Side-chain replacements in a minibinder against O-GlcNAc transferase

The target is the UDP-N-acetylglucosamine--peptide N-acetylglucosaminyltransferase 110 kDa subunit.

Target sequence: MHYKEAIRISPTFADAYSNMGNTLKEMQDIQGALQCYTRAIQINPAFADAHSNLASIHKDSGNIPEAIASYRTALKLKPDFPDAYCNLAHCLQIVCDWTDYDDRMKKLVSIVADQLDKNRLPSVHPHHSMLYPLSHGFRKAIAERHGNLCLDKVQALIKASTVLTFYSGESWAGVLAW

Starting binder, the first reference: MTIAEEMRELLAQHREAVRESGGPDSPEARRIFREMIEKFEEAERRIRVDGDEEALRELEEYV

Predicted structure:
């Protein structure tokens, strides 16, 4: 009886720490997020999402070798993991690692094409799409999908704060500057 | 209060402390973070050691 509950409990605790880490990262508590993701990995070393989340903290902190290692661990655990793959590709570009670059770009394009076809948010950020050999239409589609998400977030802020001017899809700081 | 409700309250307090106290490294924000960790550690003990199935259900609600 306890063994069955222990097995179920461990994944739930790993998920709980990872979710708290995500929330703390959004609040810019990077140290708290790091501790949470580390604890999730200690509880469940095979938790691919926690490894990818840890990698993203390393990447944002400029610790690119550590980010690469953590993204590769995530992909070993979960080979079909678009966010981890696309972020690894970005890290490899940052360090100018051109090993298997043509195959990497083919897979990156394949991932994004599939995401666009399924009406999902592309794992390639618009800002990073300029680094890759992509068609104009592909870059436009990436930017439009991310722009729609950004617009949704701005509209939520407008409802919460009665601000009126941010809605154009371009950065307008006038009302929020105050 | 359930574990999920307690954690949501602590996260709201942490968000406010970060806003008011000059960032996530402030003593108040760090104190609230430690309290959140302590709540998870207590829940883990209740579930793992005491077999508290209600605490497990409450934790699953938070996830």
């Amino acid at each position: 009886m306890h063994y069955k509950e222990a097995i179920r409990i461990s994944p739930t605790f790993a998920d709980a720490y990872s979710n708290m880490g995500n929330t703390l990262k959004e609040m810019q508590d990077i140290q708290g997020a790091l501790q949470c993701y580390t604890r999730a990995i200690q509880i469940n070393p095979a938790f691919a999402d926690a490894h990818s989340n840890l990698a993203s903290i390393h990447k944002d902190s400029g610790n690119i070798p550590e980010a690469i290692a953590s993204y590769r661990t995530a992909l070993k655990l979960k080979p079909d993991f678009p966010d981890a793959y696309c972020n690894l590709a970005h890290c490899l570009q940052i360090v100018c690692d051109w090993t298997d670059y043509d195959d990497r770009m083919k897979k990156l394009v394949s991932i994004v094409a599939d995401q666009l076809d399924k009406n999902r948010l592309p794992s390639v950020h618009p800002h990073h799409s300029m680094l890759y050999p992509l068609s104009h239409g592909f870059r436009k589609a990436i930017a439009e999908r991310h722009g729609n998400l950004c617009l949704d977030k701005v509209q939520a802020l407008i409802k919460a704060s009665t601000v009126l001017t941010f809605y154009s899809g371009e950065s307008w700081a006038g009302v929020l500057a105050w | 209060m359930t574990i999920a409700e307690e954690m949501r309250e602590l996260l709201a307090q942490h968000r406010e402390a970060v806003r008011e106290s000059g960032g996530p490294d402030s003593p108040e924000a760090r104190r609230i973070f430690r309290e959140m960790i302590e709540k998870f550690e207590e829940a883990e003990r209740r579930i793992r050691v005491d077999g508290d199935e209600e605490a497990l259900r409450e934790l699953e609600e938070y996830v």

All structures and outcomes here are computed rather than measured, and real binding may differ.

1. With Y62I, in the binder's third helix, predicted binding is weaker. Tyr62 rests against target Ala16, whereas the isoleucine variant cannot be placed reliably on the target. A shorter, branched side chain may cover this spot less well than a ring does. Tyr62 stays.

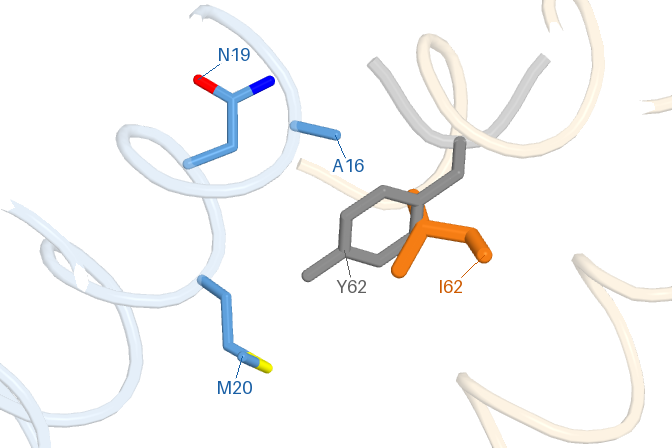
Y62I laid onto the earlier pose near target Ala16, Asn19 and Met20, with the old side chain gray, the new one orange and target residues blue. These views use one predicted model apiece and draw its polar contacts as dashes; the text follows the consensus of the predictions, so the two can differ.

2. R15D, in the first helix, is expected to reduce affinity sharply. Arg15 lies against target Met27, and with aspartate the binder's position becomes uncertain. Aspartate lacks arginine's long aliphatic stem, and its charge may be repelled by neighboring target Glu26. Arg15 is retained.

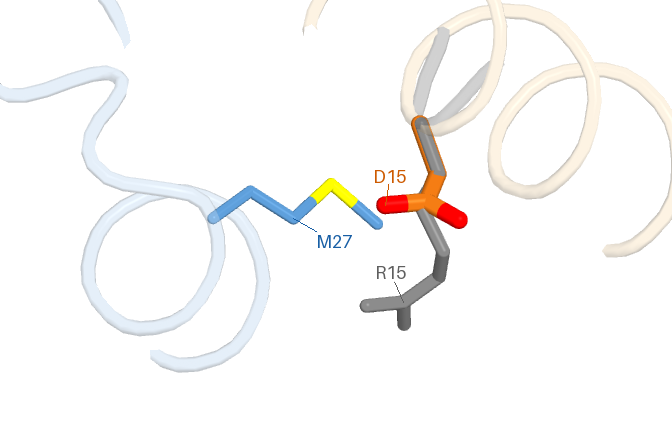
R15D laid onto the earlier pose beside target Met27.

3. H14Y, also in the first helix, is predicted to be advantageous. His14 touches and hydrogen-bonds to target Asp29. Tyrosine preserves a hydrogen bond there and adds contact with target Leu24 and Met27, while binder Val18 takes over from Leu11 against Met27. The larger ring probably helps by covering nonpolar surface while still offering a polar partner. This variant becomes the reference.

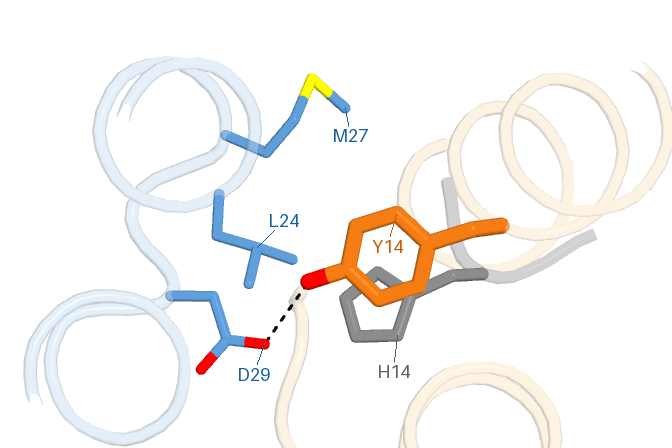
H14Y with target Leu24, Met27 and Asp29.

4. For F40N/L56F, in the second and third helices, predicted binding is much weaker. Phe40 had covered target Ala16, Tyr17 and Met20, and Leu56 had met target Ile9; the variant has no dependable binding position. Putting a small amide on a hydrophobic patch is a plausible cause, but the added bulk at position 56 could also contribute. Neither replacement is kept.

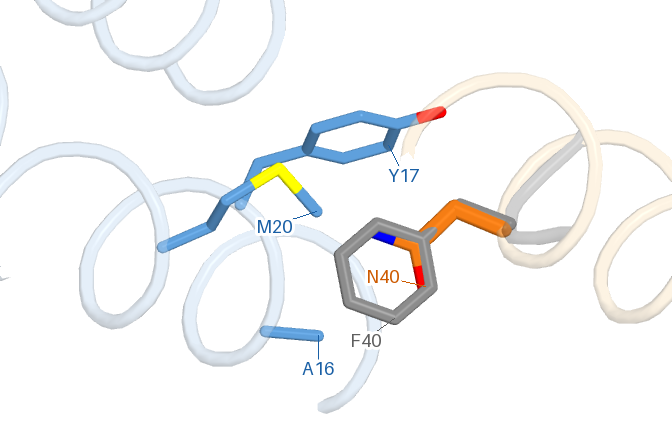
F40N with target Ala16, Tyr17 and Met20.

5. R30K, in the second helix, is predicted to be highly damaging. Arg30 forms a salt bridge with target Asp29, while lysine makes no lasting contact with the target. Positive charge alone appears insufficient, perhaps because the pairing needs the reach and broad hydrogen-bonding edge of a guanidinium group. Arg30 remains.

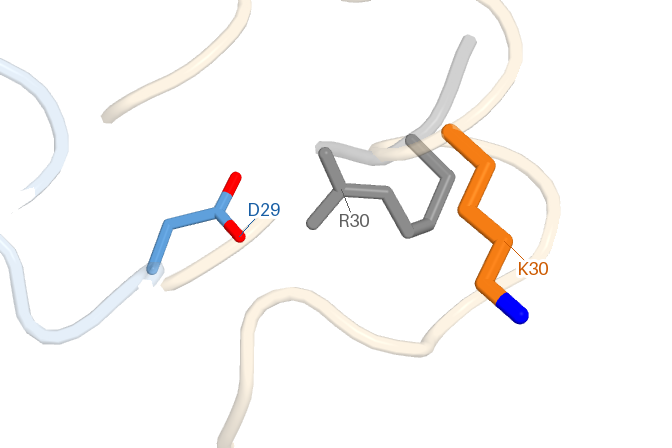
R30K beside target Asp29.

6. L59F, in the third helix, is predicted to be tolerated, with little net change. Leu59 contacts target Thr12 and Phe13, and phenylalanine extends to Ala16 as well. However, binder Ala43 loses target Phe13 and binder Tyr62 loses Ala16. The ring seems to redistribute the packing without improving it, and the reference keeps leucine.

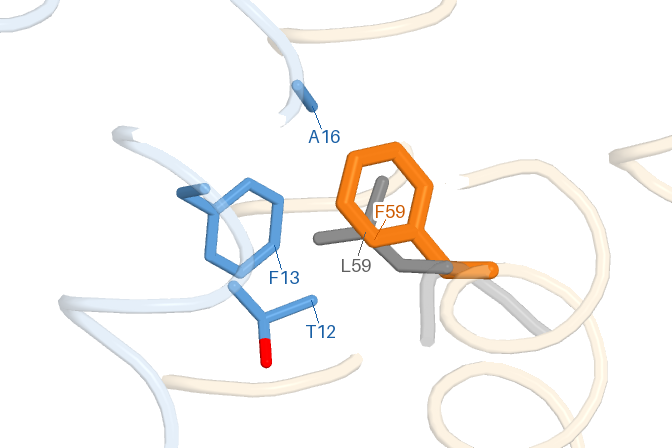
L59F with target Thr12, Phe13 and Ala16.

7. L59E, at the same site, is expected to reduce affinity greatly. Leucine's contacts with target Thr12 and Phe13 give way to a poorly defined complex. Since phenylalanine is accepted here, the likely problem is the cost of stripping water from a carboxylate against a largely nonpolar surface. The replacement is discarded.

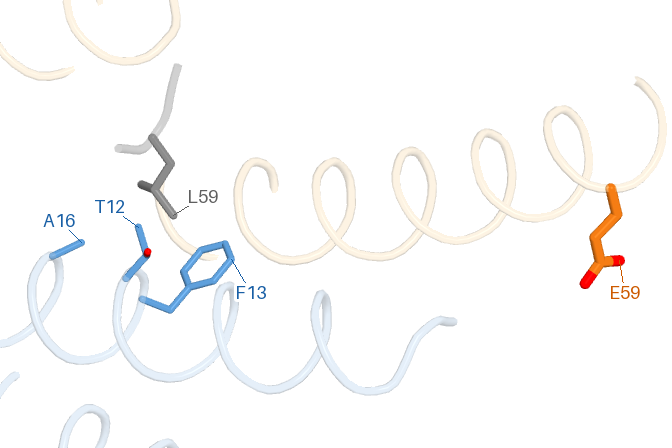
L59E laid onto the earlier pose near target Thr12, Phe13 and Ala16.

8. With L11I/L59V, in the first and third helices, predicted binding is stronger. Ile11 only grazes target Thr23, as leucine did, and Val59 maintains contact with target Thr12 and Phe13. The gains lie elsewhere: binder Met7 meets target Met20, and binder Phe33 meets target Cys36. The helices may settle more closely, although neither replacement can be credited separately. Both enter the reference.

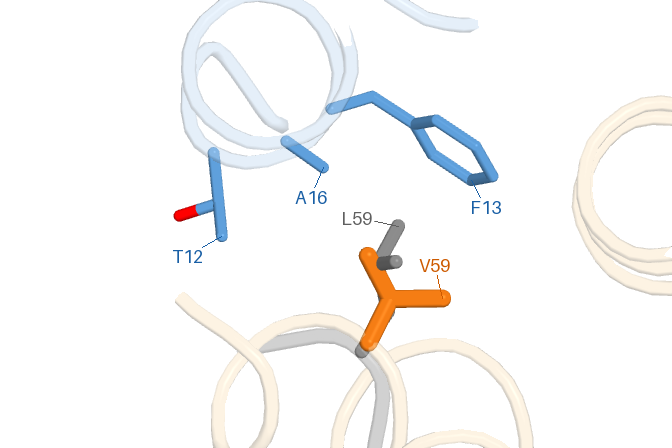
L59V with target Thr12, Phe13 and Ala16.

9. I37N, in the second helix, leaves predicted binding about the same. Ile37 makes only glancing contact with target Tyr17, Met20, Gln35 and Cys36. Asparagine still brushes Tyr17 and Met20, though binder Met7 loses its contact with Met20. So lightly engaged a position can apparently accept a polar group. The reference is unchanged.

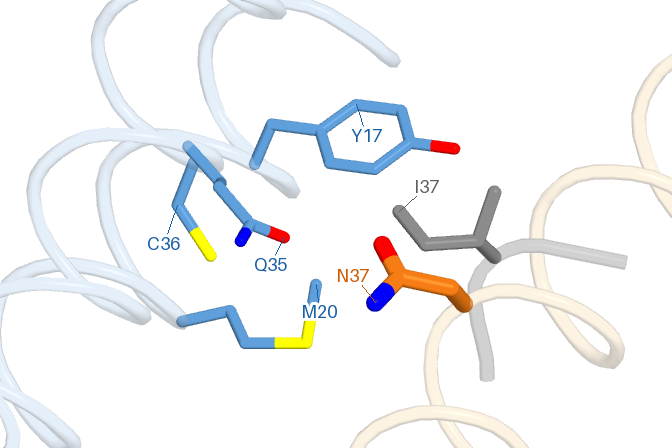
I37N with target Tyr17, Met20, Gln35 and Cys36.

10. L56S/V63F, in the third helix and the tail beyond it, is predicted to be severely damaging. Neither leucine nor serine at position 56 holds a consistent target contact here. Val63 touches target Asp15 and Ala16, but phenylalanine keeps only Ala16. Binder Arg48 also approaches the like-charged target Arg39, and binder Phe33 loses target Cys36. The ring may fit poorly, or serine may loosen the helical bundle. Both replacements are dropped.

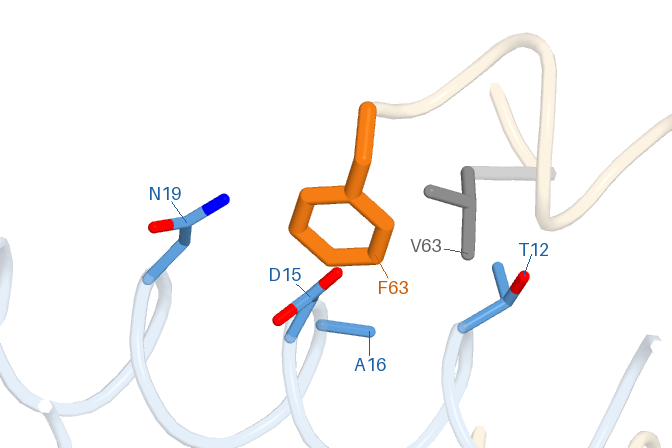
V63F with target Thr12, Asp15, Ala16 and Asn19.

11. With M7R, in the first helix, predicted binding is far weaker. Met7 nestles against target Met20, whereas arginine merely skims Asn19 and Met20, and binder Phe33 again loses target Cys36. A flexible nonpolar side chain probably suits Met20 better than a charged one. Met7 stays.

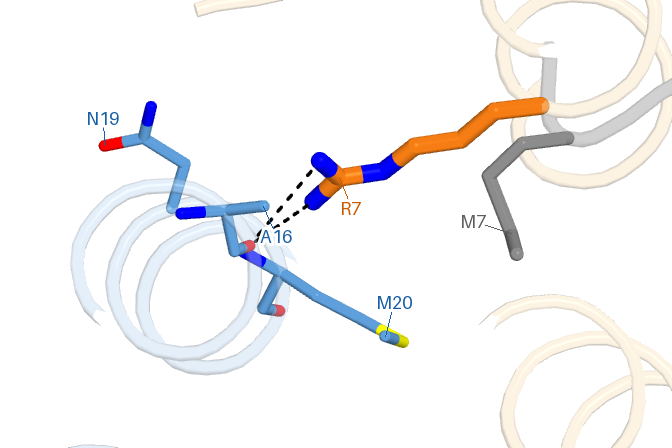
M7R with target Ala16, Asn19 and Met20.

12. V63H, at the binder's C terminus, is expected to reduce affinity. Histidine retains valine's contact with target Asp15 but gives up Ala16. Taken with the phenylalanine variant, this suggests that a compact side chain spans the two residues better than a ring. Valine is retained.

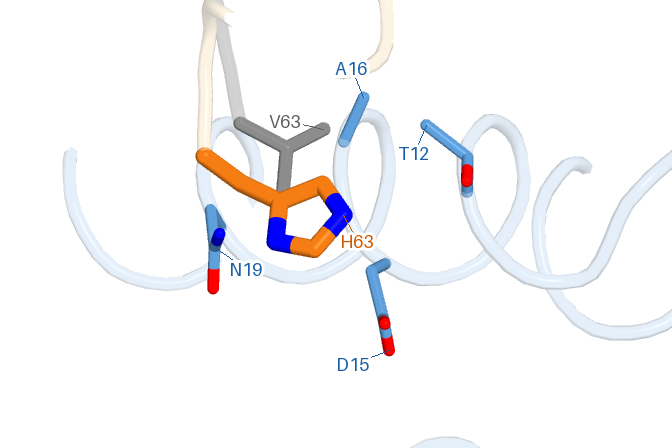
V63H with target Thr12, Asp15, Ala16 and Asn19.

13. V59A/V63N, in the third helix and tail, is predicted to be damaging. Ala59 keeps target Phe13 but no longer reaches Thr12. Asn63 preserves the contacts with target Asp15 and Ala16, and adds hydrogen bonds to Asn19 and the backbone of Thr12 and Ala16. Such bonds may only replace those made with water, leaving the lost nonpolar packing uncompensated, though the two effects cannot be separated. Both valines remain.

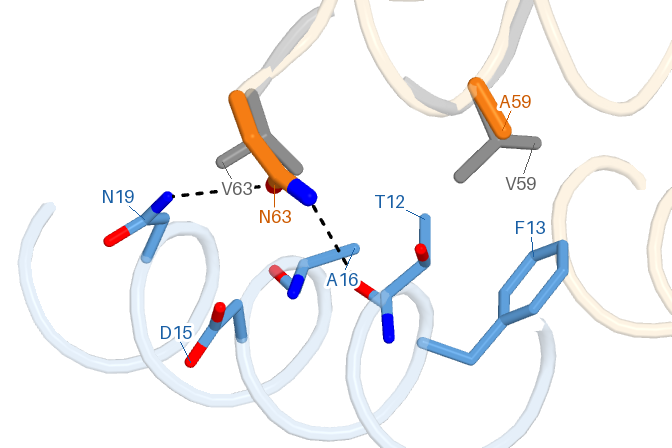
V59A/V63N with target Thr12, Phe13, Asp15, Ala16 and Asn19.

14. R15W/E41Q, in the first and second helices, is expected to reduce affinity substantially. In the reference, Arg15 now forms a salt bridge with target Glu26 as well as touching Met27; tryptophan keeps only Met27. Position 41 grazes target Tyr17 either way. Binder Val18 also loses Met27, and binder Phe33 loses target Cys36. The missing salt bridge is a likely contributor, consistent with R15D, but E41Q is not tested alone. Neither is adopted.

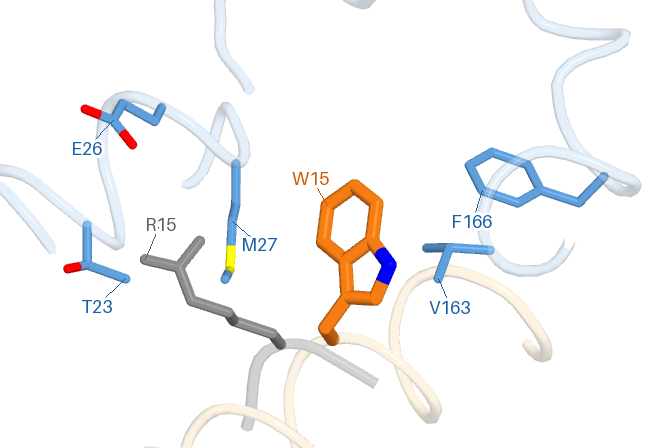
R15W with target Thr23, Glu26 and Met27.

15. I47V, in the second helix, is expected to enhance affinity. Ile47 contacts target Phe13, while the smaller valine meets both Ile9 and Phe13. Binder Arg48 also comes to lie against Ile9 and hydrogen-bonds to target Ser10. Removing a methyl group may let this end of the helix sit closer. The variant becomes the reference.

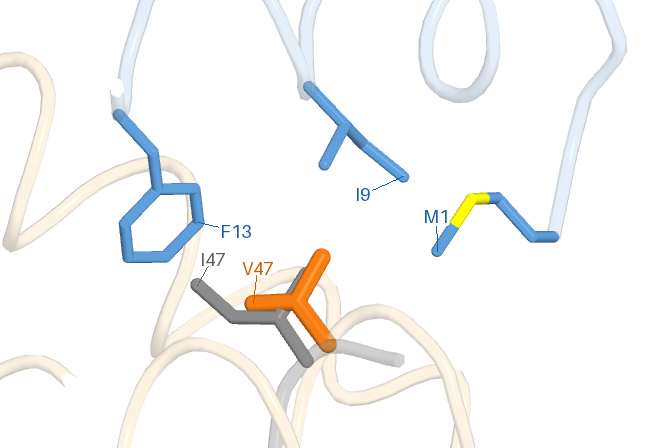
I47V with target Met1, Ile9 and Phe13.

16. E44D, in the second helix, is predicted to be tolerated, without clear gain. The shorter aspartate still touches target Phe13 but loses glutamate's salt bridge with target Arg39. Binder Phe33 gains target Met20 and binder Glu53 gains target Met1, while binder Leu56 loses target Arg8. These shifts may offset one another, and the salt bridge appears dispensable. Glu44 stays.

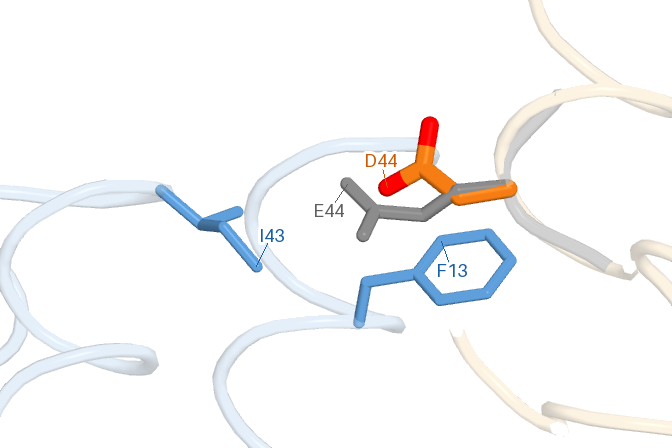
E44D near target Phe13 and Ile43, with the old binder laid onto the new pose.

The best design is the reference from variant 15, carrying L11I/H14Y/I47V/L59V. Its interface is modelled with confidence, and its predicted binding is much stronger than that of the starting binder.

Final sequence: MTIAEEMRELIAQYREAVRESGGPDSPEARRIFREMIEKFEEAERRVRVDGDEEALREVEEYV

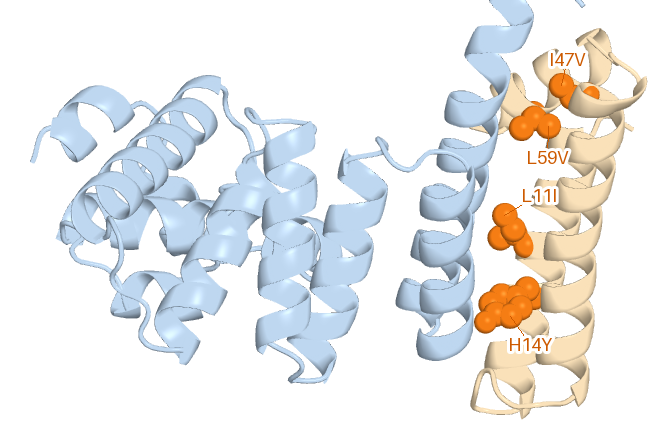
The final complex, with the target pale blue, the binder pale orange and side chains that differ from the start as orange spheres.

Against this target, the predictions favor close nonpolar packing along the helical surface formed by Ile9, Phe13, Ala16, Tyr17, Met20, Leu24 and Met27. Binder Phe33 and Phe40 supply aromatic cover in the middle, with Met7 and Met36 against target Met20. Toward one end, compact valines at binder positions 47, 59 and 63 do well, alongside Leu56 and the ring of Tyr62. At the other, binder Tyr14 combines nonpolar contact with a hydrogen bond to target Asp29, and binder Arg15 and Arg30 pair with target Glu26 and Asp29, respectively. Binder positions 37 and 44 are more forgiving.

The predictions argue against charge at binder positions 7 and 59, rings at 63, isoleucine at 62, and replacing Arg15 or Arg30, even with lysine in the latter case. A polar residue at 40 is also suspect, though it is tested only in combination. Overall, they favor side chains that let neighboring residues settle against the target over those that simply add bulk or hydrogen bonds.